Interviewer: The target is a carrier domain-containing protein from a Gammaproteobacteria bacterium, and the binder is an antibody Fv, numbered sequentially along each chain.

Target: MNSIDNIKSRLMALCEEYEVFGDASPSLYVSADLIEHGLIDSMTTVYIQEILHEHFSLDIPPELFVLELRTMDALAKYVHTAMPA

Starting design: VH: DVQLQESGPSLVKPSQTLSLTCSVTGDSVTRGRWSWIRKFPGNRLEYMGYVHRKGSTRYNPSLKSRISITRDTSKNQYYLDLNSVTTEDTATYYCANGSQSYWGQGTLVTVSA VL: DIVLTQSPATLSVTPGNSVSLSCRASQSVYNFLHWYQQKSHESPRLLIKAATTLESGIPSRFSGSGSGTDFTLSINSVETEDFGMYFCQQRYWNHSTFGGGTKLEIK

Folding the sequences together gives this model.
């Protein structure tokens, strides 16, 4: 079953595997505000959207990253609530 | 598929620079990260550092004054230079891709007078 | 630096029995912990990525568990080809580190 912690773990592993945040190590993005640390841009959001589509069957509008989904925890919580039961 | 192969001298004298080449086939050194790792006598592994697809590098802090990792994208190769070696640098040197899912065969480098 | 402590240093086992190998991190590495096997005269071989994910081509008798600071590699029904060194590696921090290794040998 996909708990929030399990979803976060899956997202973190995928972000590392596909180098979503470029050369940034996980220590920079696992718990940080991604906007404030300059880790969100047009390419990053595309990579995350592709991960959500391919691995979680979700499509999200890019404006959510700026407004709502600014941390890995927030992203995992969103995926948890949006996935079918 | 992806293959990596180390080449360079097997014997280096103290105080000299150890220089190794990793030749990559099946992938491009312009993608991802490309690493050097060594294994000391006694089975201890040490991550030495990498060069990233954008040309930036990250080095083990214990080596940062002596290590340089560079690449030549036209030859699809990347290189290790370790300056001012001592007998403590005797090890088997491996090149590997960024996820360490592919490794070279390893090359033993002995530092001896 | 993040220190990875592997235990035991040596583990003697009769083929057919199961074993567990420990890796403990000095601080949380979340799930950015990977396991490798290295047999004599061979290069290291990736077994488990991201703490729990079995690498393609690795036998299902290998499994990984844990997160944060405490990690375990399990080998169910050890085979003669499994003897050798096992290393954990973290890729959470800017520079990666390896554990000291566990030698798996025949009893």
């Amino acid at each position: 079953m996909n708990s929030i912690d399990n979803i976060k773990s899956r997202l973190m592993a995928l972000c590392e595997e596909y180098e979503v945040f470029g050369d940034a190590s996980p220590s920079l993005y696992v718990s940080a505000d991604l906007i404030e640390h300059g880790l969100i841009d047009s390419m990053t959001t595309v990579y995350i959207q592709e991960i959500l589509h391919e691995h979680f069957s979700l499509d999200i509008p890019p404006e959510l990253f700026v407004l709502e989904l600014r941390t890995m925890d927030a992203l995992a919580k969103y995926v948890h609530t949006a996935m079918p039961a | 598929d992806v293959q990596l192969q180390e080449s360079g001298p097997s014997l280096v004298k103290p105080s000299q620079t150890l220089s190794l080449t990793c030749s990559v086939t099946g992938d491009s050194v312009t993608r991802g990260r490309w690493s050097w790792i060594r294994k000391f006598p006694g089975n201890r592994l040490e991550y030495m550092g990498y060069v990233h697809r954008k040309g930036s590098t990250r080095y083990n802090p214990s080596l940062k004054s002596r290590i340089s990792i560079t690449r030549d994208t036209s030859k699809n190769q990347y290189y290790l230079d370790l300056n001012s070696v001592t007998t403590e640098d005797t090890a088997t040197y491996y090149c590997a891709n960024g996820s360490q899912s592919y490794w070279g065969q390893g090359t033993l480098v002995t530092v001896s007078a | 630096d993040i220190v990875l402590t592997q235990s035991p240093a040596t583990l003697s086992v009769t083929p057919g029995n199961s074993v567990s190998l420990s890796c403990r991190a000095s601080q949380s590495v979340y799930n950015f912990l990977h396991w490798y096997q290295q047999k004599s005269h061979e290069s290291p071989r990736l077994l488990i990525k991201a703490a729990t994910t079995l690498e393609s081509g690795i036998p299902s008798r290998f499994s990984g568990s844990g997160s944060g600071t405490d990690f375990t590699l399990s080998i169910n029904s050890v085979e003669t080809e499994d003897f050798g060194m096992y290393f954990c590696q973290q890729r959470y921090w800017n520079h990666s580190t390896f554990g000291g290794g566990t030698k798996l040998e025949i009893k």

How does this design sit?

Designer: The structures and binding outcomes here all come from computed models of the complex, with nothing measured. The heavy chain meets an acidic patch: its R33, Y50, S56 and R58 surround target D23, while its H52 and R53 reach target E19. The light chain lays aromatic rings over target M12, P26, S27 and V30, and light R91 pairs with target E16.

Interviewer: What happens with light Y30D?

Designer: The tyrosine rests against target M12 and V30. Predicted affinity falls sharply, and no reliable pose emerges. Aspartate is short and charged, so it probably cannot cover that hydrophobic patch in this arrangement.

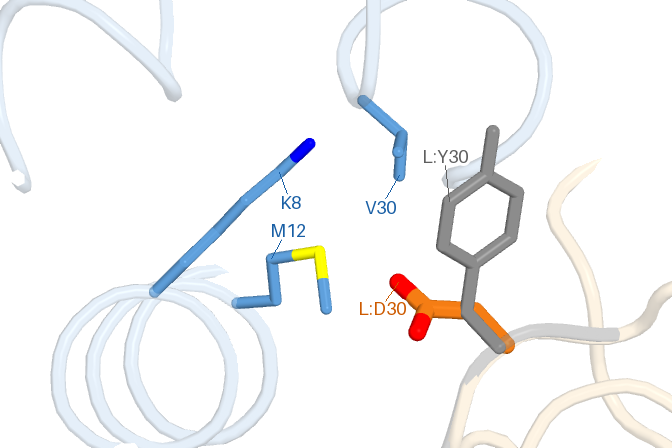
Light Y30D near target K8, M12 and V30, with the old side chain gray, the new one orange and target residues blue. Here and below, any dashes link polar atoms that lie close in one sampled model; some don't hold up in repeat predictions, and the text doesn't count them.

Interviewer: How about heavy S56E + light A50E + light R91G?

Designer: Heavy S56 hydrogen-bonds to target D23, light A50 grazes target A13, and light R91 forms a salt bridge with target E16. The combination is predicted to destabilize the complex greatly, leaving its geometry uncertain. Adding two acids and removing a positive charge plausibly repels this acidic surface, though no edit is isolated.

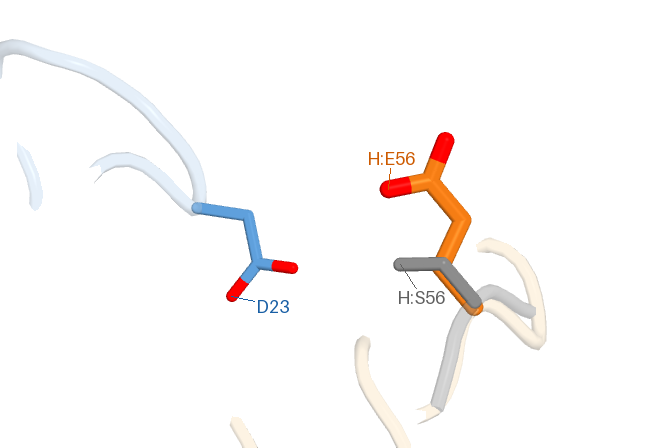
Heavy S56E beside target D23.

Interviewer: And light Y30P + N31W + Y92H?

Designer: Light Y30 covers target M12 and V30, light N31 bonds to the backbone of target S9, and light Y92 lies over target P26, S27 and V30. This variant badly underperforms the current lead in silico and finds no clear placement. Proline may distort the loop, tryptophan may crowd it, or histidine may pack less well.

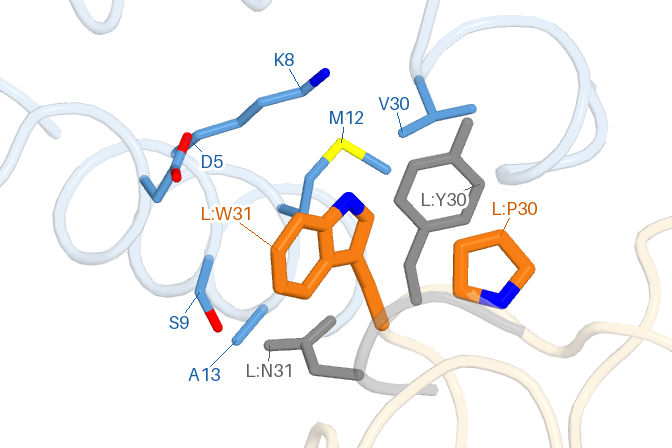
Light N31W and Y30P among target S9, M12 and V30.

Interviewer: What does a larger ring do, as in light Y30W?

Designer: It replaces the tyrosine on target M12 and V30, and predicted affinity decreases steeply. With no trustworthy pose, I can only infer that being aromatic is insufficient and the bulkier ring fits poorly.

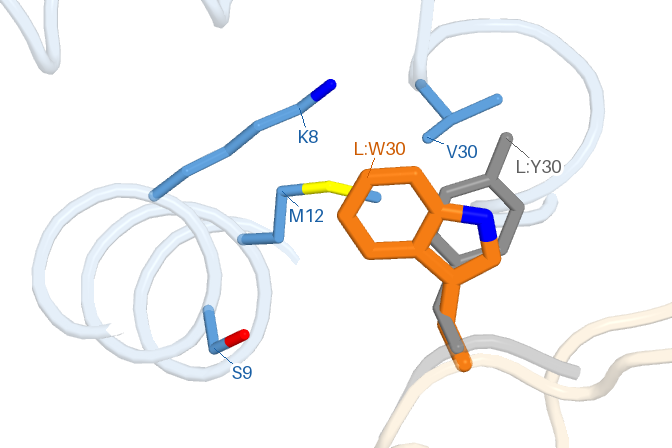
Light Y30W with target K8, S9, M12 and V30.

Interviewer: The next step is heavy R58L. How does it fare?

Designer: The arginine holds target D23 through a salt bridge and a hydrogen bond to its backbone. Leucine is predicted to destabilize the complex severely, and the pose becomes uncertain. Losing those bonds need not be the cause, since a greasy side chain may simply suit this polar spot poorly.

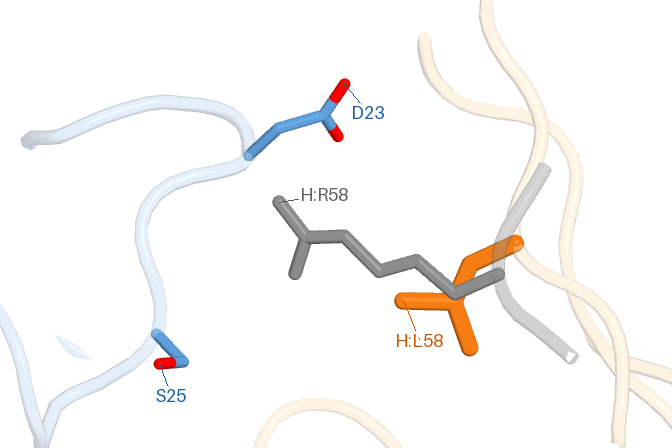
Heavy R58L near target D23 and S25.

Interviewer: What about heavy R53K + light Y30W + light R91V?

Designer: The two arginines pair with target E19 and E16 respectively, and the tyrosine touches target M12 and V30. Predicted affinity falls far below the current lead's, without a dependable pose. Lysine keeps its charge, but valine cannot form a salt bridge, and light Y30W was already costly alone.

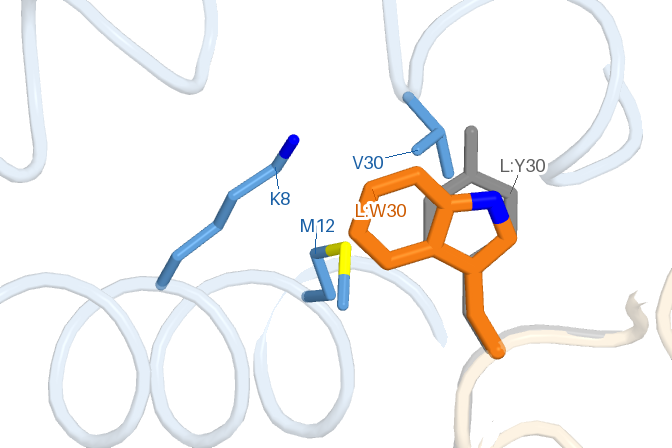
Light Y30W beside target K8, M12 and V30.

Interviewer: And light K49R + N94R?

Designer: Light K49, in the framework, brushes target E17, while light N94 hydrogen-bonds to target S25. The pair underperforms heavily in silico, with no settled placement. Extra positive charge does not automatically suit an acidic target; arginine may be too long to replace a short polar contact.

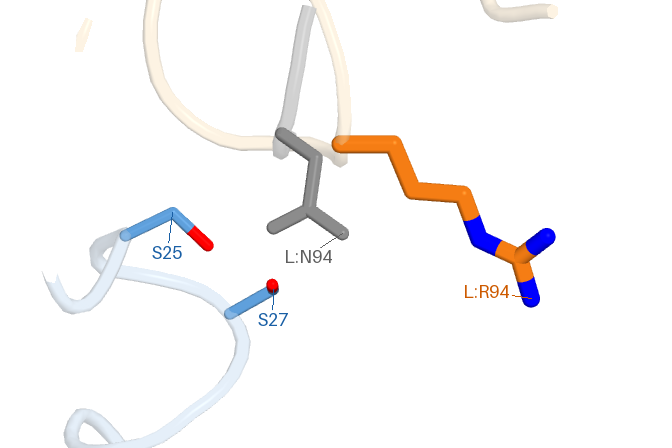
Light N94R near target S25 and S27.

Interviewer: What comes of heavy R58E?

Designer: This reverses the charge of an arginine bonded to target D23. Predicted affinity rises, and the variant becomes the current lead. The glutamate makes no lasting target contact, but heavy R33 gains a backbone hydrogen bond with target E19, while heavy Y50 stops packing against target D23. Perhaps glutamate stays comfortably in water, as leucine would not, and lets its neighbours resettle. The contacts explain this only partly.

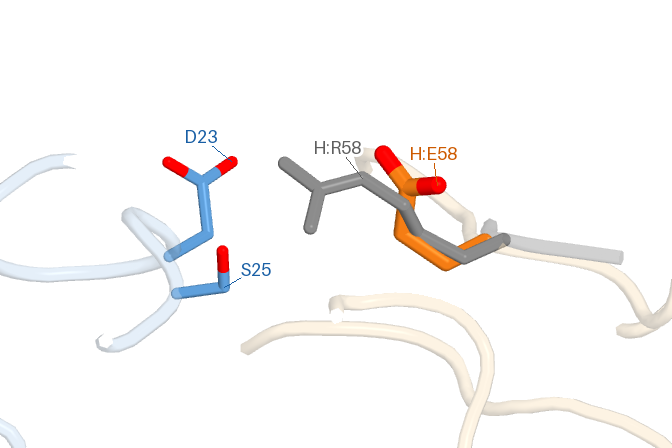
Heavy R58E near target D23 and S25.

Interviewer: With heavy R58E carried forward, what does light Y30D + F32L do?

Designer: Both rings touch target M12 and V30, and light F32 also reaches target E16 and P26. Predicted affinity decreases greatly, and no pose is convincing. Shrinking both probably leaves too little hydrophobic cover in this design.

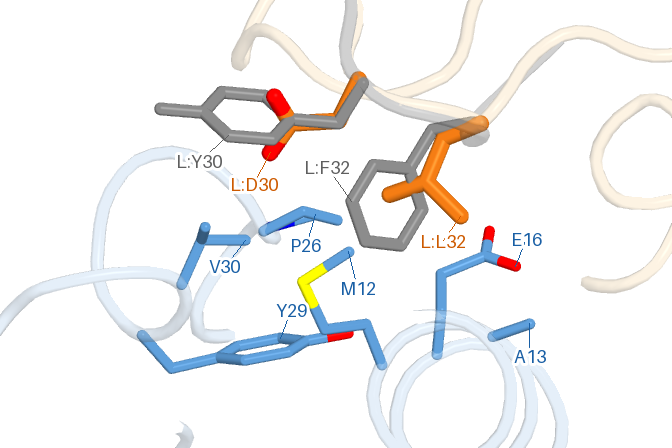
Light F32L and Y30D with target M12, E16, P26 and V30.

Interviewer: And light Y92F?

Designer: In the current lead, the tyrosine lies against target P26 and S27, bonding backbone to backbone with the latter. Removing its hydroxyl is predicted to destabilize the complex substantially. Phenylalanine keeps those contacts and adds target V30, but heavy R33 loses its bond to the backbone of target D23. That distant loss may matter, as the local contacts do not explain the result.

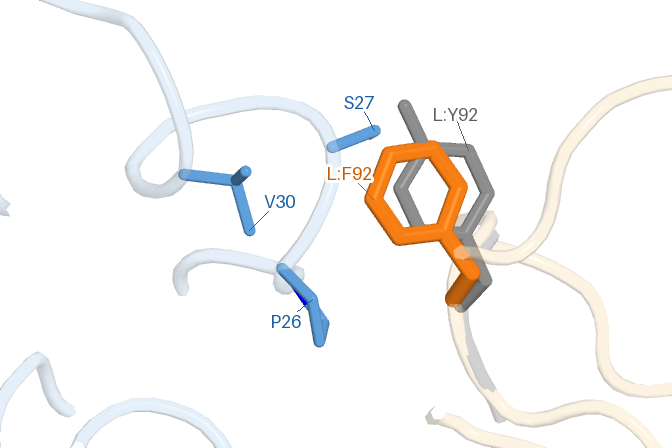
Light Y92F against target P26, S27 and V30.

Interviewer: How does light Y30D behave alone on the current lead?

Designer: The tyrosine still covers target M12 and V30. Predicted affinity again falls steeply, with the pose unresolved. Heavy R58E apparently does nothing to replace the lost packing.

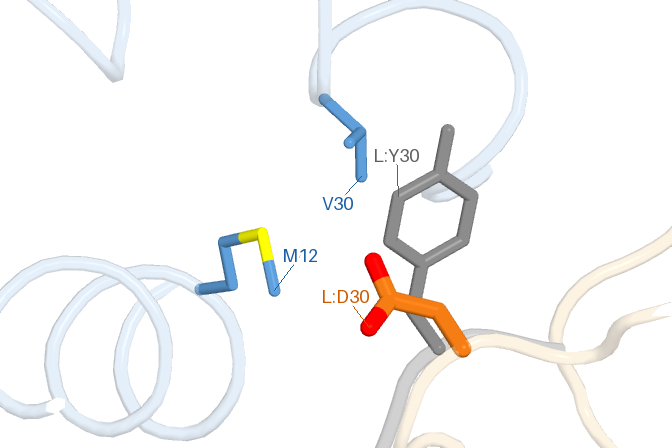
Light Y30D beside target M12 and V30.

Interviewer: What about light Y30D + F32L + A50F?

Designer: The two rings cover the patch around target M12, and light A50 now rests on target A13. In silico, this underperforms the current lead by a wide margin and lacks a reliable pose. A new ring at light position 50 seems insufficient here to offset losing the other two.

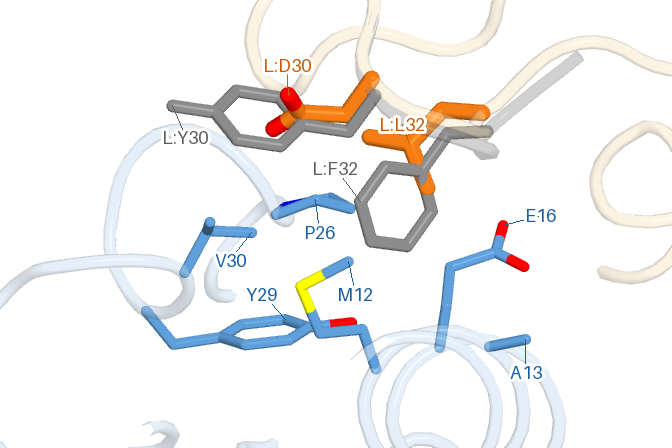
Light F32L and Y30D near target M12, A13, P26 and V30.

Interviewer: And light Y30K + Y92D?

Designer: Light Y30 contacts target M12 and V30, and light Y92 contacts target P26 and S27. There is a large decrease in predicted affinity, and the binder has no clear position. Trading both rings for charges probably sacrifices packing on largely nonpolar surface.

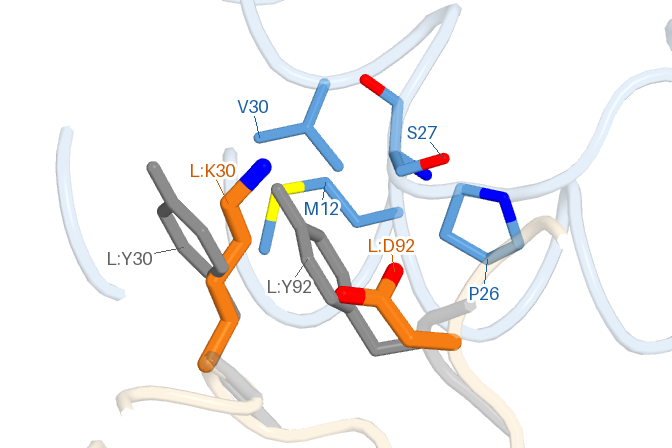
Light Y30K and Y92D with target M12, P26, S27 and V30.

Interviewer: How does heavy R33G + light N31H turn out?

Designer: Heavy R33 makes backbone-mediated hydrogen bonds with target E19, G22 and D23, while light N31 bonds to the backbone of target S9. This step is predicted to destabilize the complex strongly, and yields no credible pose. Glycine would remove the arginine's reach and could loosen the loop, although histidine may share the blame.

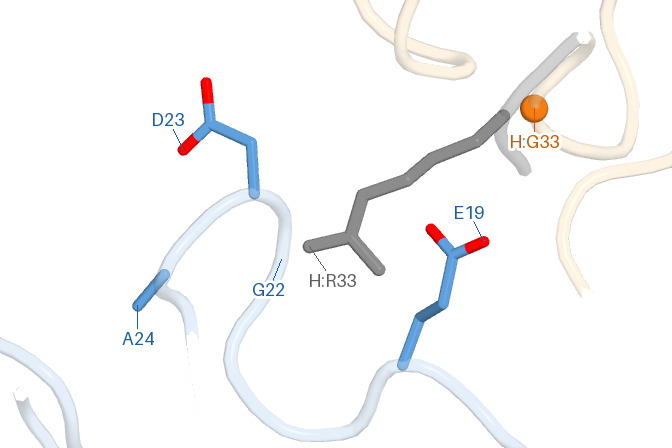
Heavy R33G near target E19, G22, D23 and A24.

Interviewer: What does heavy S56L do?

Designer: The serine hydrogen-bonds to target D23. Predicted affinity falls a long way. Leucine only skims that aspartate, and the likely cost is placing a nonpolar group beside a charge that had a polar partner.

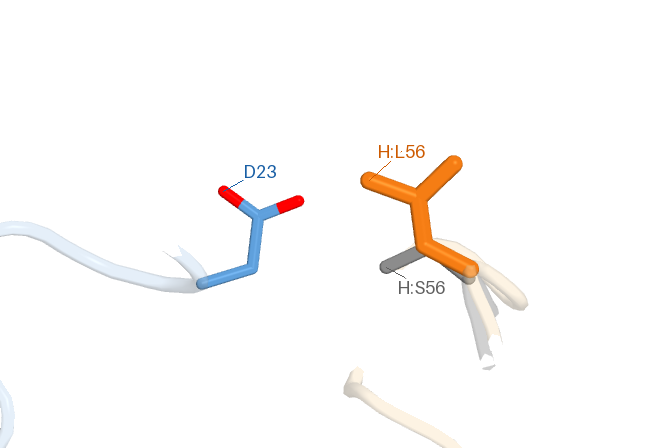
Heavy S56L beside target D23.

Interviewer: And light Y30I + A50V?

Designer: The tyrosine sits on target M12 and V30, the alanine on target A13. The variant underperforms markedly in silico, with no dependable geometry. Both replacements are hydrophobic, so shape may be the problem: each branches close to the backbone, and isoleucine lacks the ring's reach.

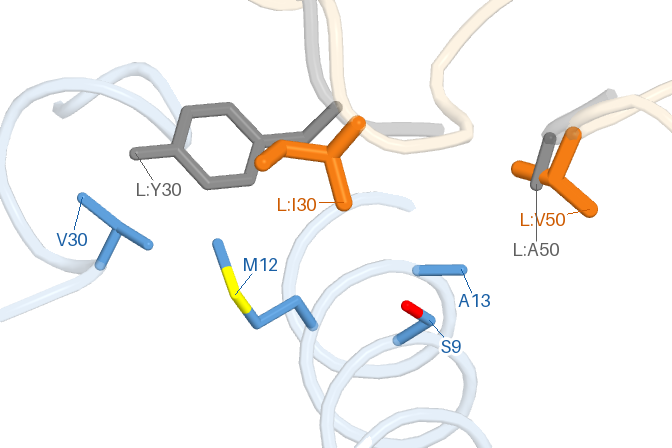
Light Y30I and A50V with target S9, M12, A13 and V30.

Interviewer: What happens with heavy S99T + light A50F?

Designer: Heavy S99 has no persistent target contact, and light A50 touches target A13. Predicted affinity increases, so both edits join the current lead. Light F50 spreads across target A13, E16 and E17, while heavy T99 still has no steady partner. Heavy R33 trades its contacts with target E19 for a salt bridge to target E16, against which light R91 stops packing. Heavy Y50 regains packing on target D23, as does light Y92 on target V30. The ring's broader coverage of the helix is a plausible reason, but threonine could contribute indirectly.

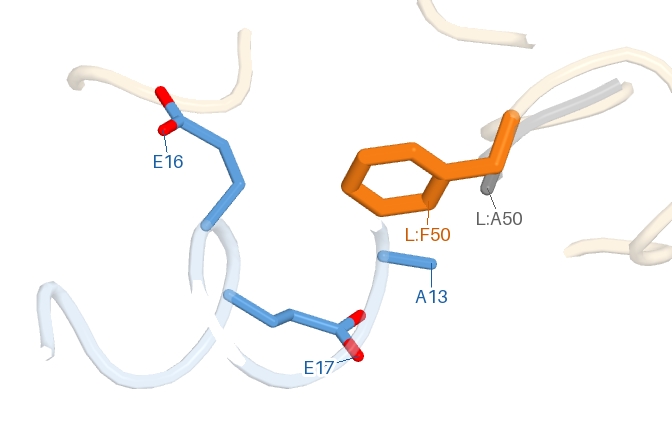
Light A50F against target A13, E16 and E17.

Interviewer: On that design, what about light Y30D + F32L + W93D?

Designer: Light Y30 and F32 cover target M12 and V30, the phenylalanine also meets target E16 and P26, and light W93 leans on target S27. The edits are predicted to stabilize the complex, making this the current lead.

The pose shifts. Light D30 forms a salt bridge with target K8 and touches target V30, though it sits near the like charge of target D73. Light L32 fits against target P26, S27 and V30, and light D93 has no stable contact. Heavy R53 now pairs with target D23, heavy T99 meets target E16, and light K49 gains a backbone hydrogen bond with target S9. Heavy R33 loses both its salt bridges, and heavy Y50 its hydrogen bond to target D23.

The earlier light Y30D + F32L + A50F variant lacked only heavy S99T and light W93D, so one or both probably make this arrangement accessible.

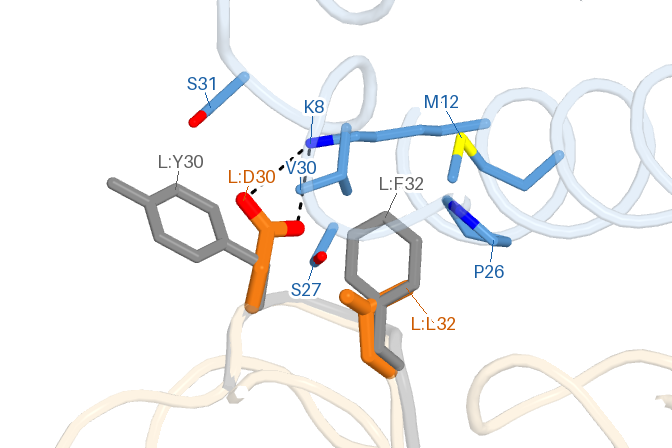
Light F32L and Y30D with target K8, P26, S27 and V30, the old binder laid onto the new pose.

Interviewer: Which design is best overall?

Designer: The one carrying heavy R58E + S99T and light Y30D + F32L + A50F + W93D. It far outperforms the starting design in silico, and its interface is predicted with confidence.

Final design: VH: DVQLQESGPSLVKPSQTLSLTCSVTGDSVTRGRWSWIRKFPGNRLEYMGYVHRKGSTEYNPSLKSRISITRDTSKNQYYLDLNSVTTEDTATYYCANGTQSYWGQGTLVTVSA VL: DIVLTQSPATLSVTPGNSVSLSCRASQSVDNLLHWYQQKSHESPRLLIKFATTLESGIPSRFSGSGSGTDFTLSINSVETEDFGMYFCQQRYDNHSTFGGGTKLEIK

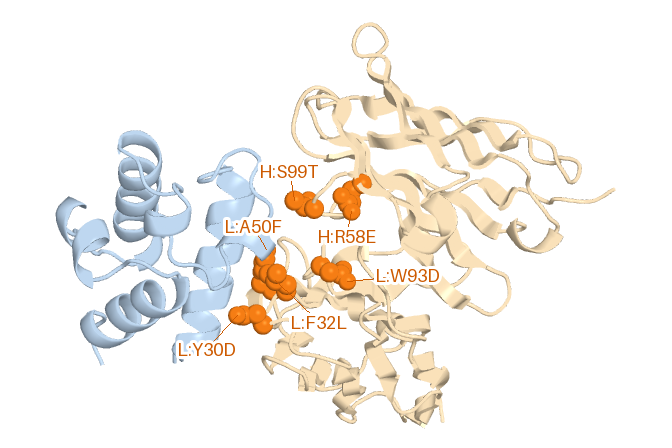
The whole final complex, with the target pale blue, the binder pale orange and side chains that differ from the start as orange spheres.

Interviewer: So what does this target want from a binder?

Designer: The predictions favor precisely placed charges: heavy R53 and K54 at target D23, light R91 at target E16, and light D30 at target K8. Heavy R33 adds a hydrogen bond to the backbone of target D23. They also favor a hydrophobic centre, with an aromatic ring at light 50 over target M12, A13 and P26, and leucine at light 32 beside it. Small polar side chains, light T52 and T53, bond around target N6, S9 and R10.

In the earlier pose, the predictions argue against leucine at heavy 56 or 58, replacing light Y92, or stripping rings from light 30 and 32 without supporting edits. Those two positions accept smaller residues only in the shifted pose, so each side chain is best judged together with its neighbours.